Researcher: The target is UPF0102 protein CA_C1763 from Clostridium acetobutylicum: MHRLNKKAGDYGEKAAEIYLKKSGYTILNRNFRCFLGEVDIIAKNKDYITFVEVKSRWSDTYGLPCEAVNYRKKLKIYRTAKYYIASKSLINYNFRFDVIEVILNHQNDSYDLKFIENAFQI

The starting design is a 69-residue minibinder: PIRFNLIEKILILQDIMGWIKAYMEMLAREIGGGSESLAEMLRKSKATYDKLEAQNKAHQAELKEKLAQ

The two are predicted to dock like this:
């Protein structure tokens, strides 16, 4: 279970990174960690910086829709984002929190991707 | 999207500096065991704290200037 989820997470983050680059974002950081928490992808376009949570699963683990990011996770992402923008001197930019959902298919190496802008607010 | 005004920037930097200070105090207590990795984390945290303090002082000076106009 955990081993399959970790591998899906690695592939999903790569897919999300490719999508963001194709969509005009510059990737600032991947898997940023500090004592307050972690963020999967940090990216920028000319207008804003987005802190992205990537949610991945294999299509053969079909079930209920992906659960929303819970409050504790949102708080960790929020605090980590504030630390990042301050420590990197980015406090003058506009910021957003997004979710990218990735459903991976073993059989044809394809994926379905849903980009959810403004998935939660601080 | 979120954008911070000048007062919000000052308050946010103060919050983060407070969080870093609490973290540094925790690290200092644990370094008594001689861990070089903890000592490095403390040095990096201090450098970040000093950087944020300088930024916050600049924002406070900017605010003071605007209030004098």
């Amino acid at each position: 279970m955990h081993r399959l989820n970790k591998k899906a997470g690695d592939y999903g983050e790569k897919a999300a990174e490719i999508y963001l680059k194709k969509s005009g974002y510059t990737i600032l950081n991947r898997n940023f960690r500090c004592f307050l928490g972690e963020v999967d992808i940090i990216a920028k376009n000319k207008d804003y910086i987005t802190f992205v949570e990537v949610k991945s699963r294999w299509s053969d683990t079909y079930g209920l829709p992906c659960e929303a990011v819970n409050y504790r996770k949102k708080l960790k992402i929020y605090r980590t984002a504030k630390y990042y923008i301050a420590s990197k001197s980015l406090i003058n930019y506009n910021f957003r929190f997004d979710v990218i959902e990735v459903i991976l298919n073993h059989q044809n190496d394809s994926y379905d991707l849903k980009f959810i802008e403004n998935a939660f607010q601080i | 999207p979120i954008r911070f005004n000048l007062i919000e920037k000052i308050l946010i930097l103060q919050d983060i500096m407070g969080w870093i200070k609490a973290y540094m105090e925790m690290l200092a207590r644990e370094i008594g065991g001689g861990s070089e990795s903890l000592a490095e984390m403390l040095r990096k945290s201090k450098a970040t704290y000093d950087k944020l303090e300088a930024q916050n002082k600049a924002h406070q000076a900017e605010l003071k200037e605007k209030l004098a106009q």

How does it sit?

Modeller: All structures and binding effects here are computed, not measured. The binder's opening loop lies along a target strand, with binder I2 hydrogen-bonded to target F95, backbone to backbone. Its first helix runs from target I91 and N92, past K82 and Y83, to F35. Its second helix covers the target's Y83, A86, S87 and S89.

Researcher: The start is our first baseline. Binder I2 also rests against target F95 and F97. Is I to Y at position 2 likely to hurt the interaction?

Modeller: No, predicted binding stays about the same, so the baseline stands. Tyrosine keeps those contacts, reaches target Q121 and hydrogen-bonds to the backbone of target I122, while binder F4 leaves target I85. The extra reach brings no evident benefit.

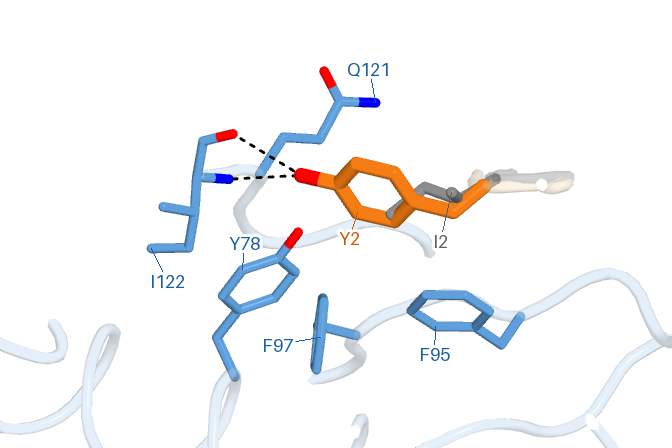
I to Y at position 2, with the old side chain gray, the new one orange, and target residues including F95, F97, Q121 and I122 blue. Throughout, dashed lines are the polar contacts of just the one model drawn; the description keeps to bonds found in a majority of the models.

Researcher: Binder P1 grazes target N94, F95 and N118, and binder T48 meets target Y83. Do P to T at position 1 and T to S at position 48 together leave binding better or worse?

Modeller: Worse, by prediction. No reliable pose emerges, so contacts cannot explain the drop, and neither mutation can be singled out.

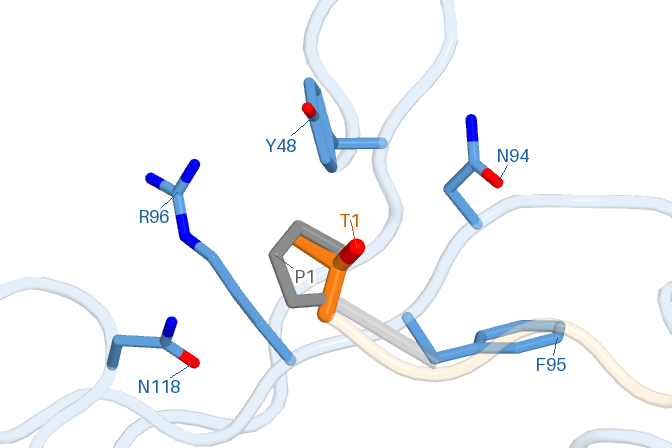
P to T at position 1, with target Y48, N94, F95, R96 and N118.

Researcher: The next step pairs I to T at position 2, beside target F95 and F97, with Y to H at position 23, against target F35. Does that reduce binding?

Modeller: Yes, it reduces predicted binding. Threonine keeps target F95 but loses F97, while histidine still touches F35. Binder Q55 loses its hydrogen bonds, though binder D15 and K51 gain polar contacts. Less nonpolar coverage may be the cost, but either mutation could be responsible.

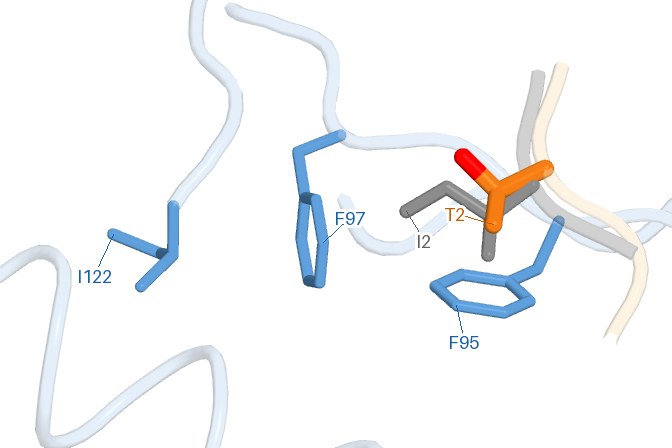
I to T at position 2, with target F95, F97 and I122.

Researcher: Is T to M at position 48, where threonine touches target Y83, an upgrade over the baseline?

Modeller: No, it is predicted to be a sideways move. Methionine touches both Y83 and S87 on the target, but binder Q55 loses its hydrogen bond to target S89 and binder F4 leaves target I85. Gains and losses may cancel.

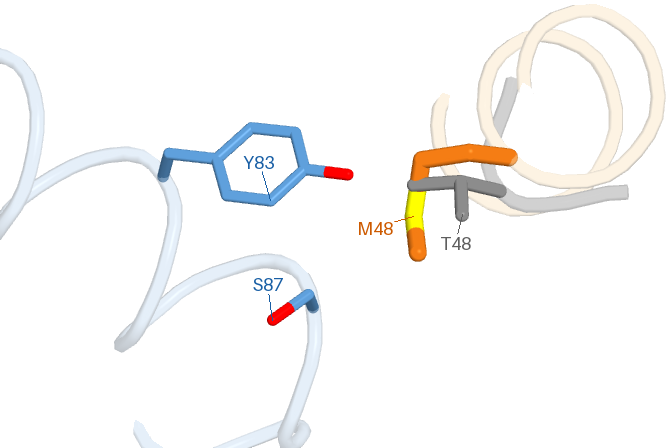
T to M at position 48, with target Y83 and S87.

Researcher: Binder L52 sits against target A86. Is L to K at position 52 likely to hurt?

Modeller: Yes, it is expected to hurt badly, and the binder cannot be placed with confidence. Alanine offers only a methyl group, so a charge pressed against it would probably lose water without gaining a partner.

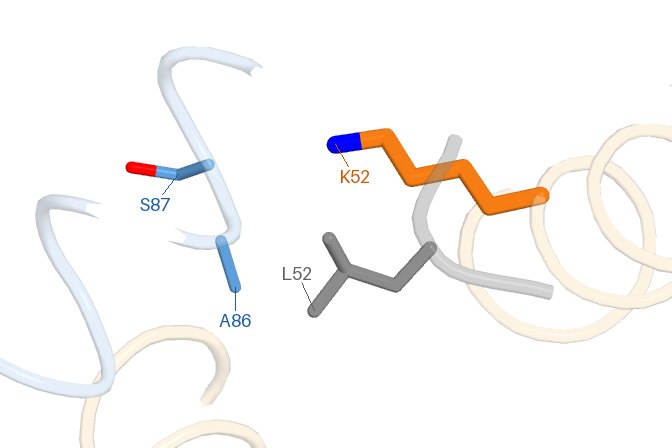
L to K at position 52, laid onto the baseline pose, with target A86 and S87.

Researcher: Tell me whether L to N at position 52, replacing that same contact with target A86, leaves binding better or worse.

Modeller: Far worse in the prediction, again without a dependable pose. Asparagine is uncharged, which suggests that polarity itself suits this spot poorly. The start remains the baseline.

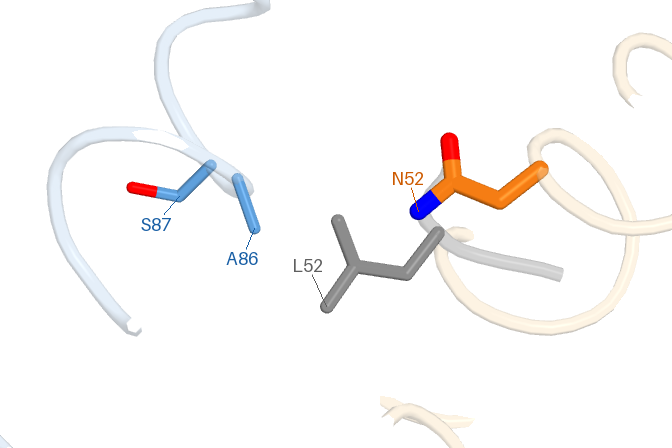
L to N at position 52, laid onto the baseline pose, with target A86 and S87.

Researcher: Binder I16, in the first helix, contacts target K82 and Y83. Does I to V at position 16 reduce binding?

Modeller: No, it greatly increases predicted binding, and this becomes the baseline. Valine keeps those contacts and adds target A86. Target K82 gains a salt bridge with binder D15 and contact with binder W19, although binder F4, T48 and Q55 give up contacts. The shorter side chain may let the helix settle more snugly.

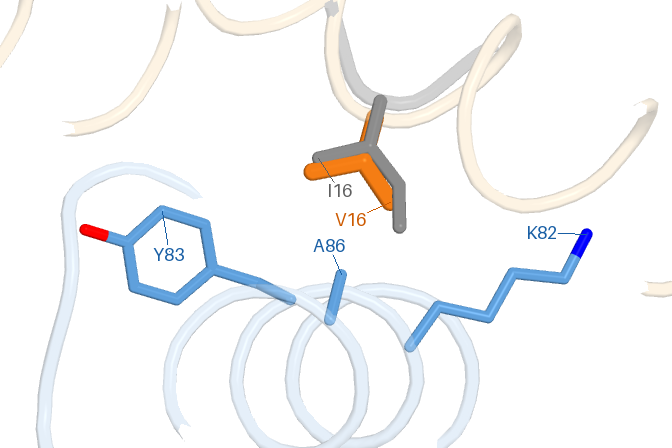
I to V at position 16, with target K82, Y83 and A86.

Researcher: Binder I12 leans on target K82, the salt-bridge partner of binder D15. Are I to V at position 12 and D to E at position 15 together an upgrade?

Modeller: Yes, a predicted upgrade, and both are carried forward. Valine touches target I91 as well as K82, and glutamate keeps the salt bridge. Target I91 also gains binder F4 while losing binder L13. A smaller nonpolar residue and a longer acid may fit better around target K82, but their effects cannot be separated.

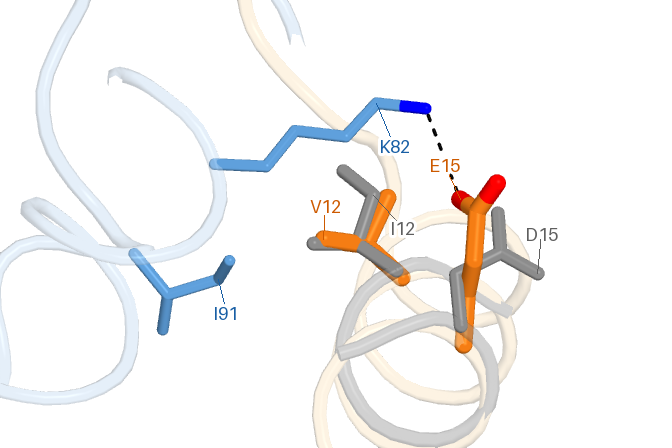
I to V at position 12 and D to E at position 15, with target K82 and I91.

Researcher: Is L to V at position 52, where leucine still meets target A86, likely to hurt the interaction?

Modeller: No, it is predicted to help, and it joins the baseline. Valine keeps target A86, while binder I2 shifts its packing from target F95 to F97. Given the lysine and asparagine results, this site seems to prefer a compact nonpolar side chain.

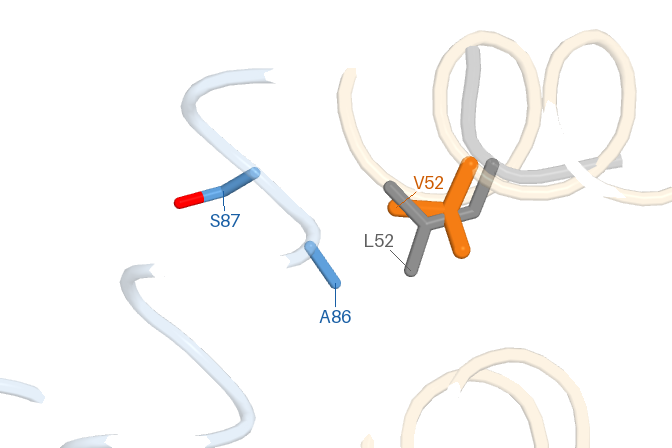
L to V at position 52, with target A86 and S87.

Researcher: Binder I2 now touches target F97 and still bonds to F95. Does I to V at position 2 leave binding better or worse?

Modeller: Neither; modelled binding looks about equal, so isoleucine stays. Valine loses target F97 but keeps the backbone bond, which may matter more than side-chain reach.

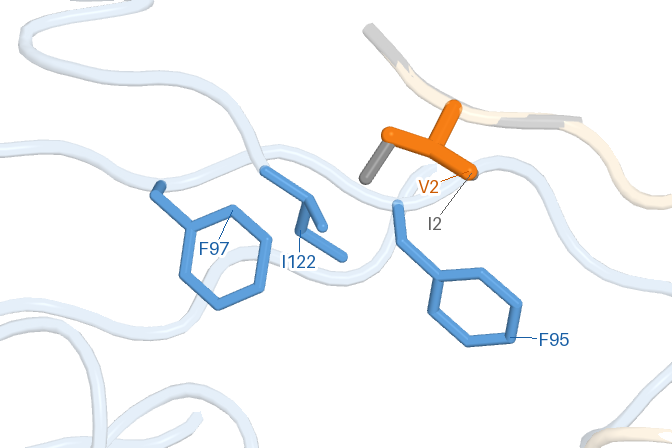
I to V at position 2, with target F95, F97 and I122.

Researcher: Binder I20 lies against target F35 and Y83. Does I to M at position 20 reduce binding?

Modeller: No, predicted binding holds, and the baseline is unchanged. Methionine meets the same rings, though binder T48 loses target Y83. Either nonpolar side chain seems adequate for this aromatic patch.

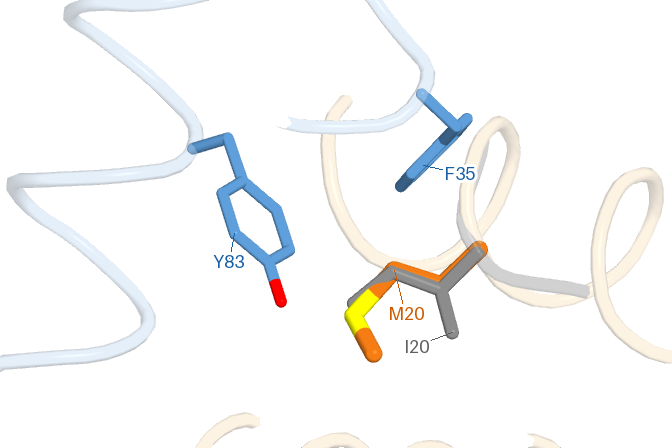
I to M at position 20, with target F35 and Y83.

Researcher: Binder Q55 hydrogen-bonds to the backbone of target A86 and touches target S89. Is Q to H at position 55 an upgrade?

Modeller: No, it computes as a sideways move and is not kept. Histidine stays against target S89 and hydrogen-bonds there instead, plausibly an even trade.

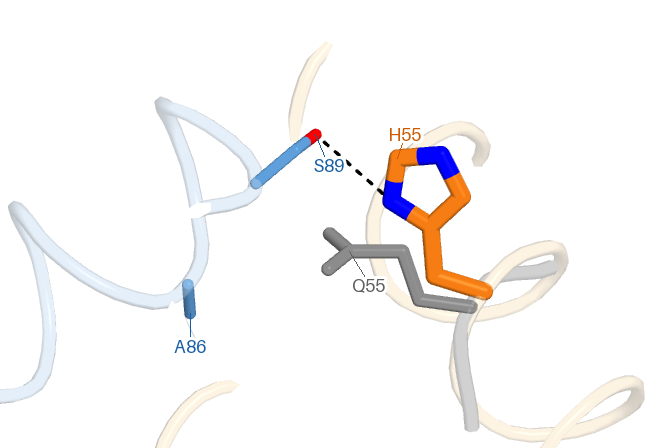
Q to H at position 55, with target A86 and S89.

Researcher: Binder F4 nestles against target I91 and F95, and binder K51 hydrogen-bonds to the backbone of target S87. Are F to S at position 4 and K to L at position 51 together likely to hurt?

Modeller: Yes, they are predicted to hurt. Serine makes no lasting target contact, and leucine touches target S87 without the bond. Losing either the aromatic packing or the hydrogen bond could account for it.

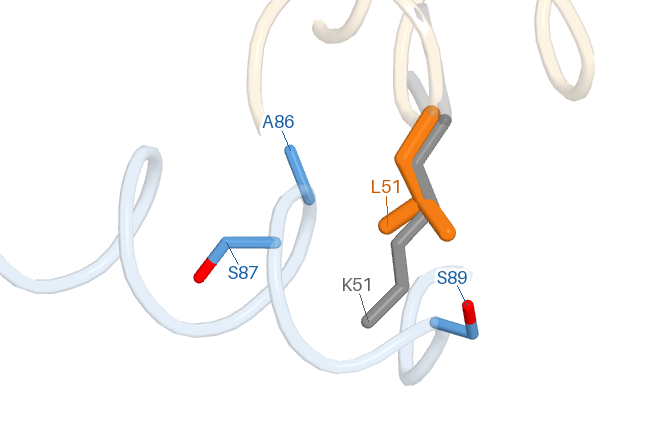
K to L at position 51, with target A86, S87 and S89.

Researcher: Binder P1 now touches target Y48, and binder R3 hydrogen-bonds to target N92 and N94. Tell me whether P to M at position 1 with R to H at position 3 binds better or worse.

Modeller: Neither; predicted binding is about equal, and the baseline stays. Methionine adds target N94 and R96, plus a backbone hydrogen bond to N118. Histidine keeps the bond to target N94 but loses N92, perhaps offsetting those gains.

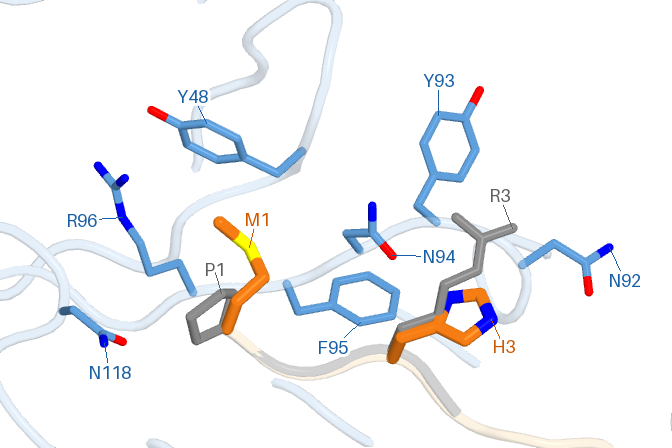
P to M at position 1 and R to H at position 3, with target residues including Y48, N92, N94, R96 and N118.

Researcher: Binder W19 spans target F35, L36, R79 and K82. Does W to F at position 19 reduce binding?

Modeller: No, binding is expected to hold, though tryptophan stays in the baseline. Phenylalanine loses only target K82, so a smaller ring apparently covers enough of this patch.

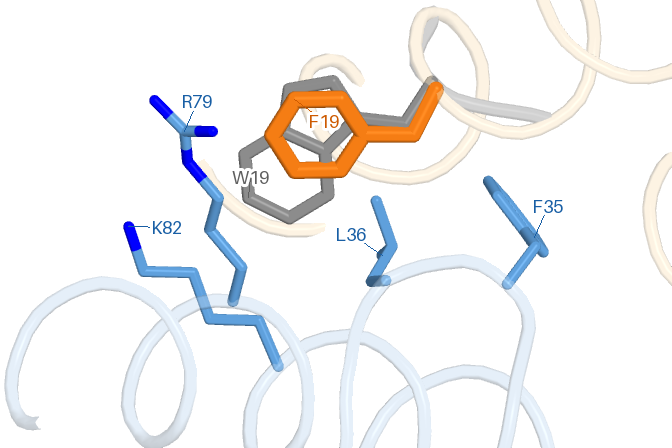
W to F at position 19, with target F35, L36, R79 and K82.

Researcher: Binder A39, in the second helix, has no persistent target contact. Is A to K at position 39 an upgrade?

Modeller: No, the prediction is level, so alanine stays. Lysine finds no stable partner on the target either, probably because it lies outside the interface.

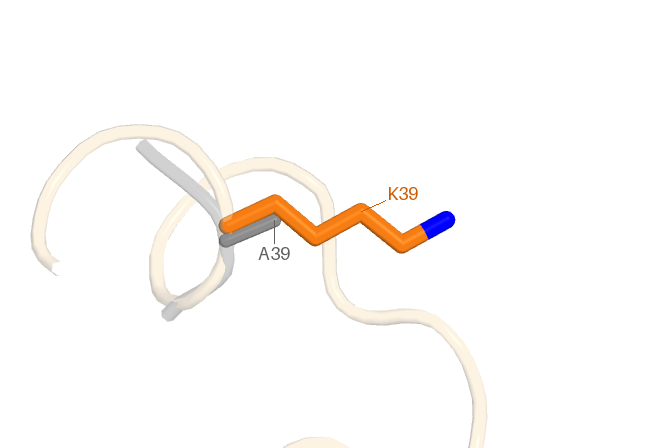
A to K at position 39, with no target residue near enough to draw.

Researcher: Is Q to E at position 55, where glutamine meets target A86 and S89, likely to hurt?

Modeller: No, the modelled interaction stays about the same, as does the baseline. Like histidine, glutamate touches and hydrogen-bonds to target S89, suggesting that several polar side chains can serve here.

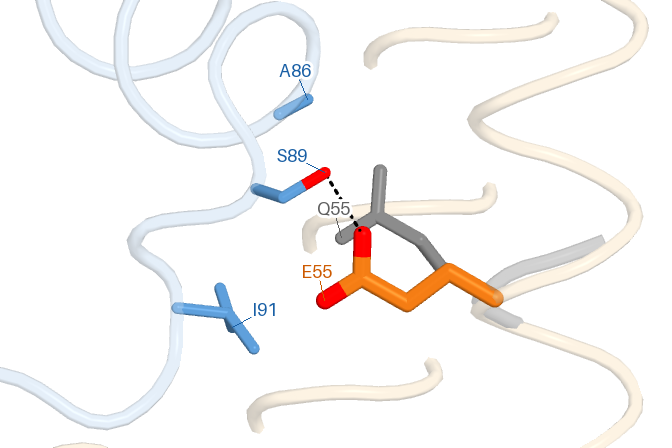
Q to E at position 55, with target A86, S89 and I91.

Researcher: Binder W19 covers target F35, L36, R79 and K82, while binder H59 only brushes target I91 and N92. Do W to M at position 19 and H to F at position 59 leave binding better or worse?

Modeller: Neither; predicted binding is about equal, and the pair is not kept. Methionine retains all but target K82, and phenylalanine settles against target I91. Position 19 may not need a ring, although the second mutation could mask a loss.

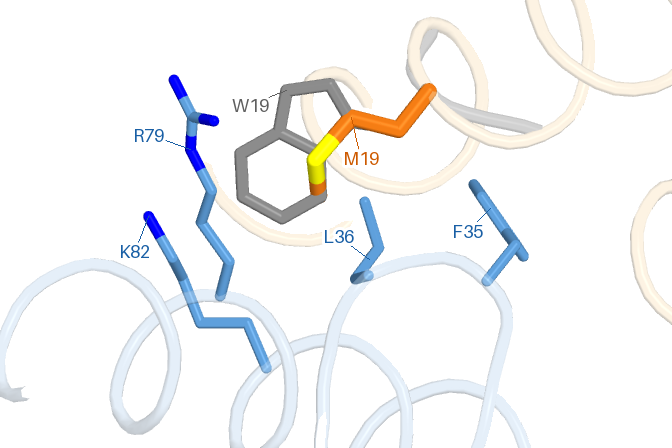
W to M at position 19, with target F35, L36, R79 and K82.

Researcher: Which design ranks best overall?

Modeller: The one with valine at positions 12, 16 and 52 and glutamate at 15. It is predicted to bind far better than the start, with a confidently modelled interface: PIRFNLIEKILVLQEVMGWIKAYMEMLAREIGGGSESLAEMLRKSKATYDKVEAQNKAHQAELKEKLAQ

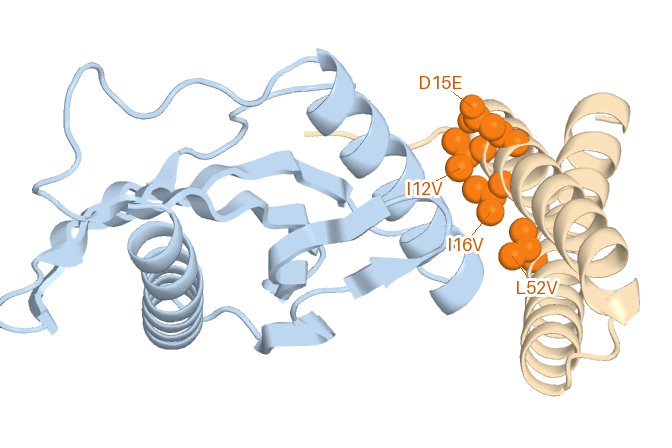
The final complex, with the target pale blue, the binder pale orange, and side chains that differ from the start as orange spheres.

Researcher: What does this target want from a binder?

Modeller: The predictions favor compact nonpolar side chains against the target helix bearing K82, Y83 and A86. Valine at binder position 16 gives the largest gain, and valine at 52 also helps. Valine at 12 is favored jointly with glutamate at 15, which pairs with target K82.

Around target F35, they favor keeping nonpolar or aromatic coverage from binder positions 19, 20 and 23, with some freedom at 19 and 20. The binder's loop keeps a backbone bond from position 2 to target F95 and phenylalanine at 4. Binder K51 and a polar residue at 55 supply hydrogen bonds near the end of the target helix.

Above all, the predictions argue against charged or polar residues at position 52. Small polar replacements at 1, 2, 4 or 48 also look risky, though each appears only alongside another mutation. Larger side chains that merely add contacts at the edges bring no clear predicted gain.